User: The target is an endonuclease, or possibly one domain of it, from a Candidatus Bathyarchaeota archaeon, and the binder is a nanobody.

Target sequence: MSKPFDIELAKKARKKEVGLVEKLKQLFKTLRVELGPGKNHDIELFLGNRKIAAIEVEVVRQDRWNKIKTKYPTVRWSAAKKRYATEEIPVFMASTPDDLSDIFVIDARTWVREGREEKERFVRAGGKTYVYRKGGEEPFWAIDKNKVHWGYDGLEEYILKTLGLA

Starting nanobody: QVQLVESGGGLVQAGGSLRLSCAASGFTVSTYTMHWYRQAPGKEREWVAAIIRRGGLTHYADSVKGRFTISRDNAKNTVYLQMNSLKPEDTAVYYCNVFINDPYGNTYDYWGQGTQVTVSA

Structure prediction before any mutation:
């Protein structure tokens, strides 16, 4: 049985983006952090008033975050997200648990270059096990733990270094 | 109390040079990223240059790259903008700016009063 469109879930997702922006504003001392306008990137980064980078945010359930921490970083990757590696300004991809307690961040070009597709997953629904088929092919991308920046500490410095500003 | 005071503006012929100064008080210039902006009559305020906190790497708007140089003197707590090869389109009020956040996540922009630069043809 399908669920109706959940406008409250959409509001909740946007609230998490706002919460992350406020957290990054507390931590960043060089770049301005602004909430994106809703039809573009989730978070925009400015040097002065010049937009120089963006962040795309995936908020994940805690159980998936625990697997990311114990195994390796993964993100649901779509054809649209592959375009981020080709944009004129750098786009960073961020993944965070729902409570915003932790984070990892990586620039999209490095993710596309050095990541690998994770093609098969079990999905259980209605007492059945499914394997993802070709038609449902937004696989997770996986990357080695040492290729991403972990946590909020030093996050701005990582971004600045990637931008050639540190 | 944060204060920024710009000086060094004036009238100069095209092709000339000027050096602007921004004397800062209430904070240490090397611990924050410092900016120059300019505003021509009837136009929006335009970012010009930045010098990054601590290490001092610099970044410029395309319109001034190669002609303008931002620098700082930490002993004098002062930021400079050396403007060479000036053009009439560089005519504007030039502002020094610092962006400071507090421990509660509030962000504050501090601006000086500005200094007028006029470049005649």

Where does the nanobody sit?

Reply: The site spans the target's K25 to R32, a second stretch around L47 and R50, and the chain's end at L165 and A166. It mixes positively charged side chains with hydrophobic leucines. Numbering is sequential along each chain and follows no antibody scheme. All structures and binding effects here come from evaluating computer-modelled interfaces, not from measurement.

User: Each step changes the running best, which for now is the starting nanobody. What does D109T do?

Reply: D109, in CDR3, forms a salt bridge with the target's R32. With threonine, the nanobody is predicted to bind far worse. No reliable pose emerges, but a short, neutral side chain probably cannot replace the carboxylate's attraction to arginine.

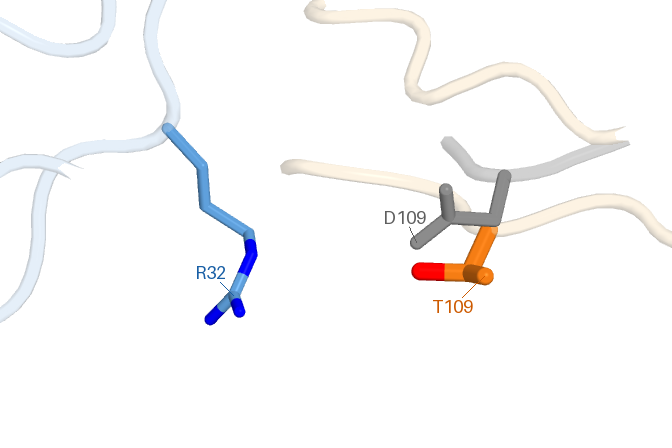
D109T beside target R32, with the old side chain gray, the new one orange and target residues blue. Here and below, any dashes link polar atoms that lie close in one sampled model; some don't hold up in repeat predictions, and the text doesn't count them.

User: And D109Y, at the same position?

Reply: This replaces the same partner of target R32 with an aromatic ring. Predicted binding is weaker. Tyrosine lies against R32 and hydrogen-bonds to it. Elsewhere the binder gains contacts with target K25, Q26 and L31, while its A50 leaves target L47. Both substitutions suggest that the negative charge matters, and D109 stays.

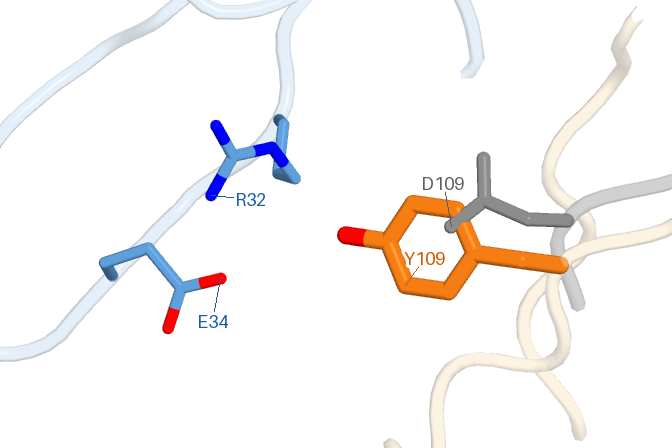
D109Y with target R32 and E34.

User: What about T33E in CDR1?

Reply: The binder's T33 rests against the target's T30 and shares a hydrogen bond with it. Glutamate makes predicted binding much weaker, leaving the new contacts uncertain. It may be too long for this spot, and its charge may be unwelcome near target E156.

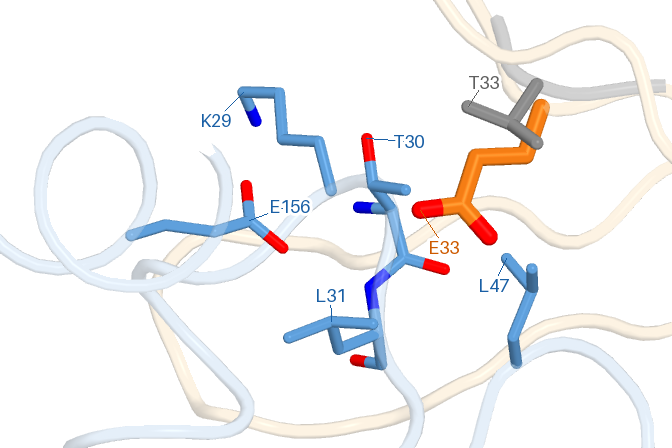
T33E laid onto the earlier design's pose, with target K29, T30, L31, L47 and E156.

User: How does F99L fare?

Reply: F99, in CDR3, lays its ring against the target's R32. The leucine variant is predicted to bind far worse and cannot be placed with confidence. Leucine is still hydrophobic, so what is missing may be the broad aromatic face, which pairs well with arginine.

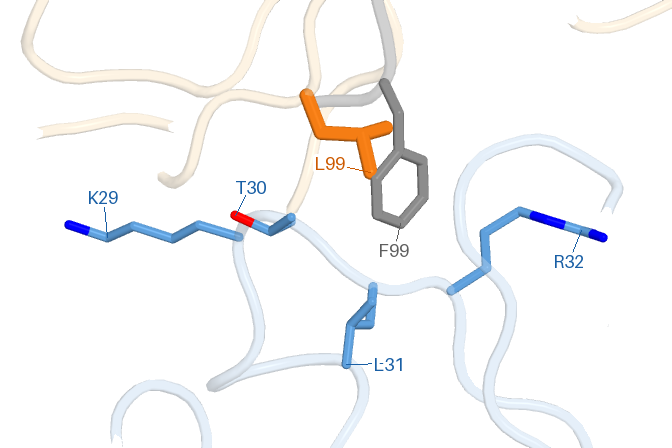
F99L with target K29, T30, L31 and R32.

User: What happens with N97W?

Reply: N97, at the base of CDR3, only grazes the target's R32. Predicted binding is far weaker with tryptophan. There is no trustworthy pose to inspect, though so large a ring could crowd the interface or disturb the loop.

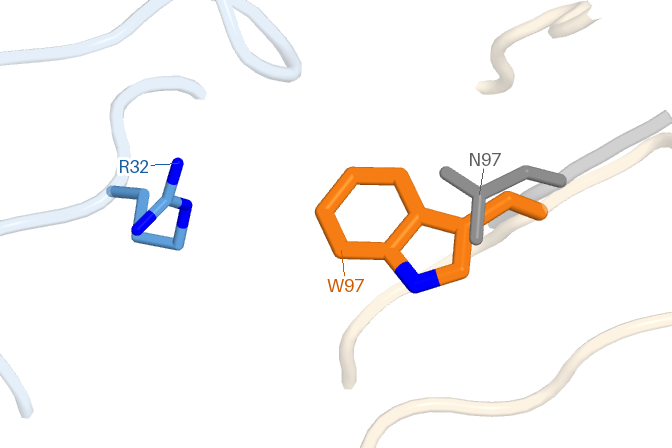
N97W near target R32.

User: And A50K in CDR2?

Reply: The methyl group of A50 touches the target's L47. With lysine, the design is predicted to bind much worse, and its placement is unclear. A long, charged side chain is probably a poor match for a close hydrophobic contact. The starting nanobody remains the running best.

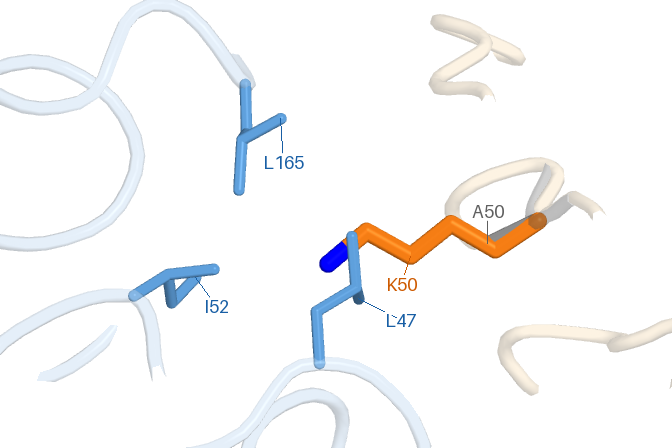
A50K laid onto the earlier design's pose, with the target's L47, I52 and L165.

User: What does N101S do?

Reply: N101, in CDR3, hydrogen-bonds to the backbone of the target's K25 and F28. The serine variant is predicted to bind better and becomes the running best. Serine bonds to the same partners, so the contacts do not explain the gain. Perhaps a shorter polar side chain fits more easily against the backbone.

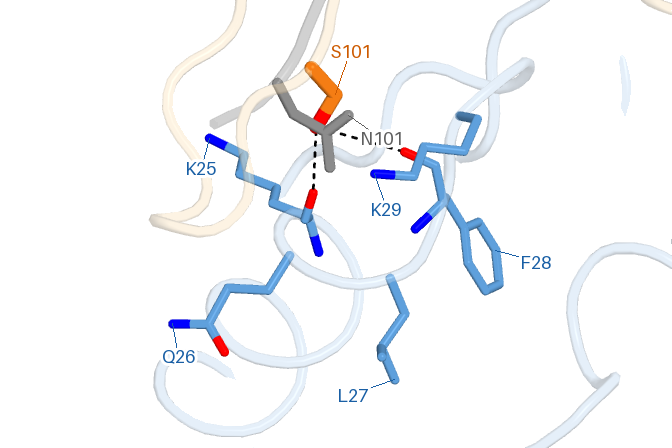
N101S with target K25, Q26, L27, F28 and K29.

User: With S101 in place, what about L57V?

Reply: L57, in CDR2, leans on L165 and A166 at the end of the target chain. Predicted binding is much weaker after this mutation, with no dependable pose. Valine is shorter and branches closer to the backbone, so it may fail to reach those residues.

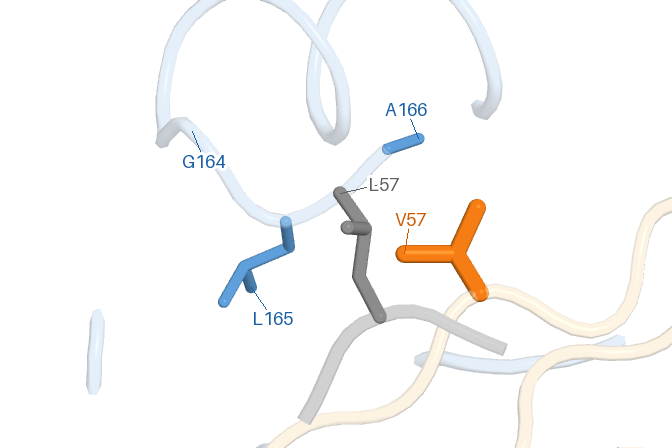
L57V with target G164, L165 and A166.

User: How about H59L?

Reply: H59, also in CDR2, contacts the target's L47 and L165. The nanobody is predicted to bind far worse with leucine there, and its contacts cannot be assigned. Despite the two neighboring leucines, this position may need a polar group, since the target's charged R50 is also close.

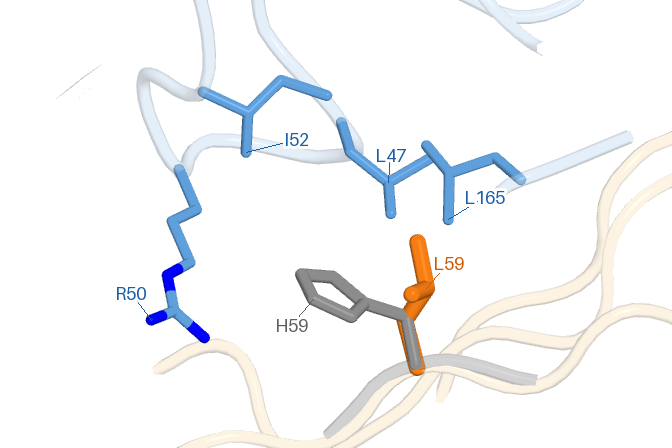
H59L laid onto the earlier design's pose, with the target's L47, R50, I52 and L165.

User: What comes of G105Q?

Reply: G105, in CDR3, just brushes the target's K25 and Q26. Predicted binding is far weaker with glutamine, and no clear arrangement emerges. Glycine allows backbone angles that other residues resist, so the loop may need that freedom, or may simply lack room for a side chain.

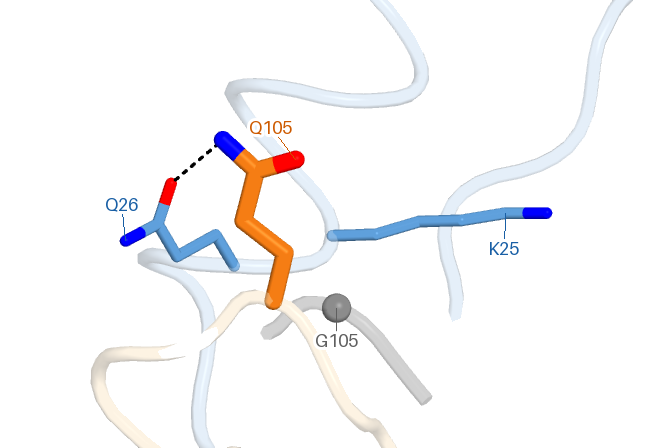
G105Q beside target K25 and Q26.

User: Back in CDR1, what does T33A do?

Reply: It trims the threonine that touches and hydrogen-bonds to target T30. This variant is predicted to bind much worse, with an uncertain pose. Since both a smaller residue and a longer, charged one lose ground, threonine's particular size and shape probably suit the spot.

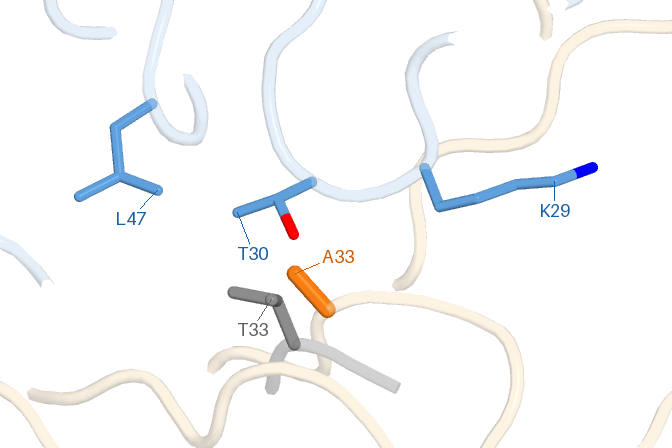
T33A with target K29, T30 and L47.

User: And H59D?

Reply: Here aspartate replaces the histidine lying against target L47 and L165. Predicted binding is stronger, and H59D joins N101S in the running best. D59 keeps both leucine contacts and adds a salt bridge to target R50. That charge pairing, which neither neutral histidine nor leucine can offer, is the likely benefit.

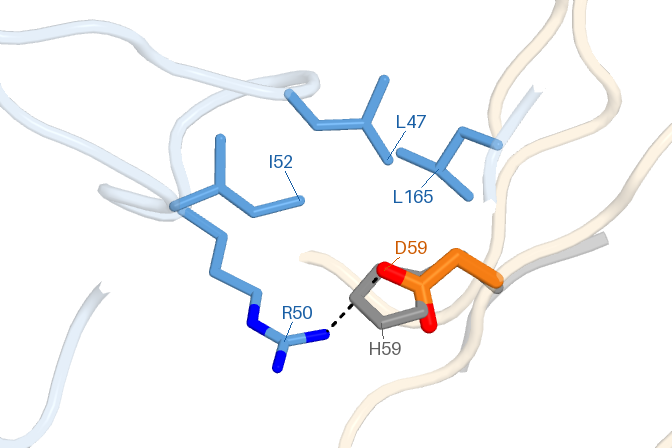
H59D with the target's L47, R50, I52 and L165.

User: What about P103D in CDR3?

Reply: P103 makes only glancing contact with the target's Q26. With aspartate, the design is predicted to bind better, so this mutation is carried forward too. D103 forms a salt bridge with target K29, which also gains a contact with the binder's S101 and a hydrogen bond to the backbone of its D102. The binder's T33 loses its hydrogen bond to target T30, but the closer hold on K29 appears to outweigh that.

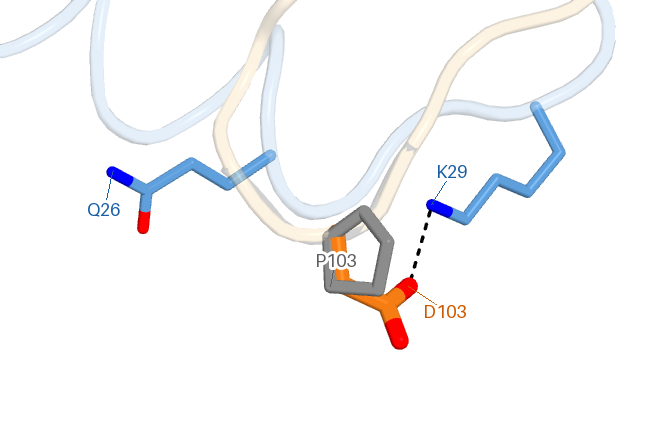
P103D with target Q26 and K29.

User: How does S101V compare with that running best?

Reply: S101 now hydrogen-bonds to the backbone of target K25 and F28, touches target K29, and bonds to it through its own backbone. Valine makes predicted binding far weaker, with no convincing pose. Unlike serine and asparagine, its side chain cannot form hydrogen bonds, which plausibly accounts for the drop.

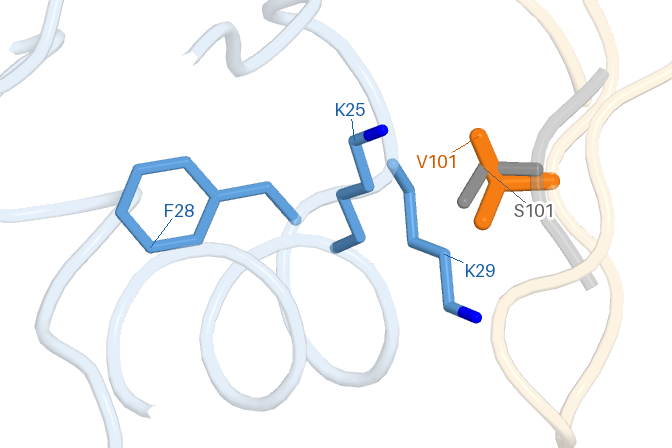
S101V laid onto the earlier design's pose, with target K25, F28 and K29.

User: What does I52L do in the binder's CDR2?

Reply: In the running best, this isoleucine sits against the target's T30 and L47. The leucine variant is predicted to bind worse. It keeps both contacts and also reaches target L165, but the backbone of the binder's Y60 loses a hydrogen bond to target R50. The different branching may shift CDR2, costing more than the added contact provides.

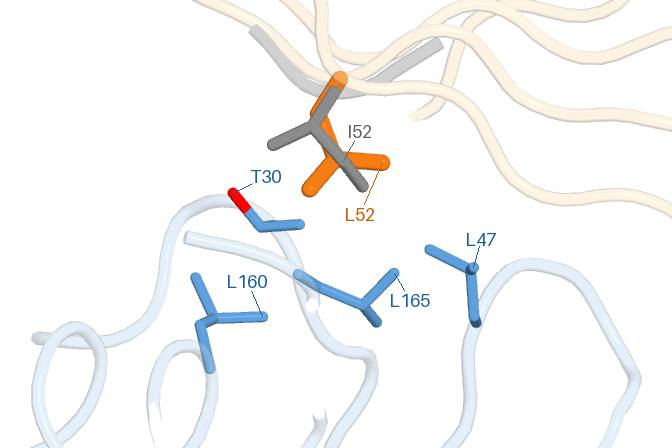
The binder's I52L with target T30, L47, L160 and L165.

User: And D102H?

Reply: D102, in CDR3, hydrogen-bonds through its backbone to the target's K29. Predicted binding is much weaker with histidine, which makes no consistent contact with the target. The binder's T33 regains its bond to target T30, but F99 loses contacts it has by now made with target T30 and L31, and S101 loses its bond to target F28. These scattered losses suggest that aspartate helps hold CDR3 in shape.

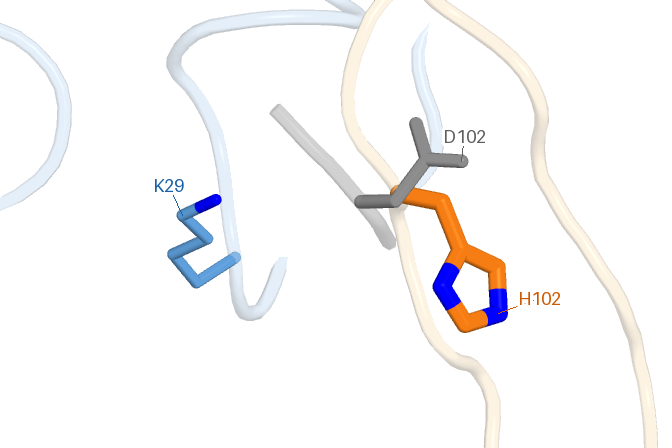
D102H near target K29.

User: What happens with S101N?

Reply: This step restores the starting asparagine in place of the serine that engages target K25, F28 and K29. The design is predicted to bind worse, so serine stays. Asparagine keeps the bonds to K25 and F28 and still touches K29, and the binder's T33 bonds to target T30 again. However, binder positions 101 and 102 lose their backbone bonds to K29, and F99 lifts away from target T30 and L31. As in the earlier comparison, the smaller residue seems to let the loop fit more comfortably.

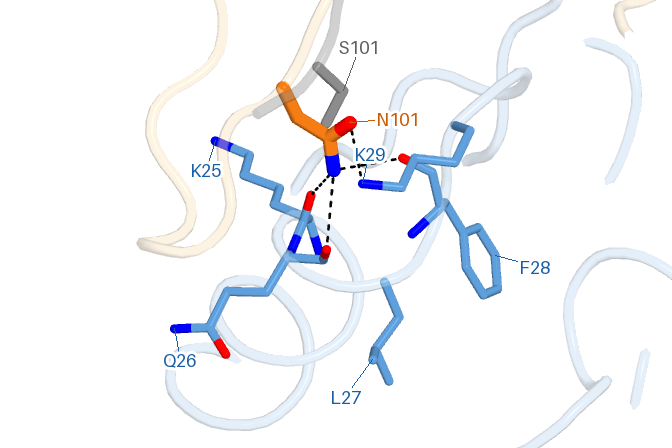
S101N with target K25, Q26, L27, F28 and K29.

User: Which design ranks highest overall?

Reply: The one carrying H59D, N101S and P103D. It is predicted to bind far better than the starting nanobody, and its interface is modelled with confidence.

Final sequence: QVQLVESGGGLVQAGGSLRLSCAASGFTVSTYTMHWYRQAPGKEREWVAAIIRRGGLTDYADSVKGRFTISRDNAKNTVYLQMNSLKPEDTAVYYCNVFISDDYGNTYDYWGQGTQVTVSA

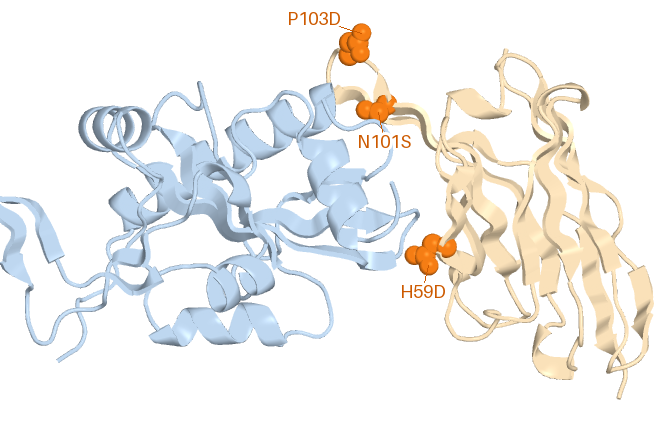
The final complex, with the target pale blue, the binder pale orange and the side chains changed by H59D, N101S and P103D as orange spheres.

User: So what does this target want from a binder?

Reply: The predictions favor aspartates facing its positive charges: binder D59 with target R50, D103 with target K29, and D109 with target R32. They also favor a small hydrogen-bonding residue at binder position 101, against the backbone of target K25 and F28, and the aromatic F99 across target T30 to R32.

Around target L47, the modelled interface relies on the binder's H35, W47, A50 and I52, flanked by Y37 at target G48 and N49 and by L57 at target L165 and A166. Of these, H35, Y37 and W47 are untested by mutation. The predictions also favor keeping the binder's T33, D102 and G105, probably for fit and loop shape.

They argue against lysine at binder position 50, tryptophan at 97, purely hydrophobic side chains at 59 or 101, and removing the charge at 109. Even conservative swaps at 52 and 57 weaken predicted binding, so those hydrophobic positions appear to need a particular length and branching.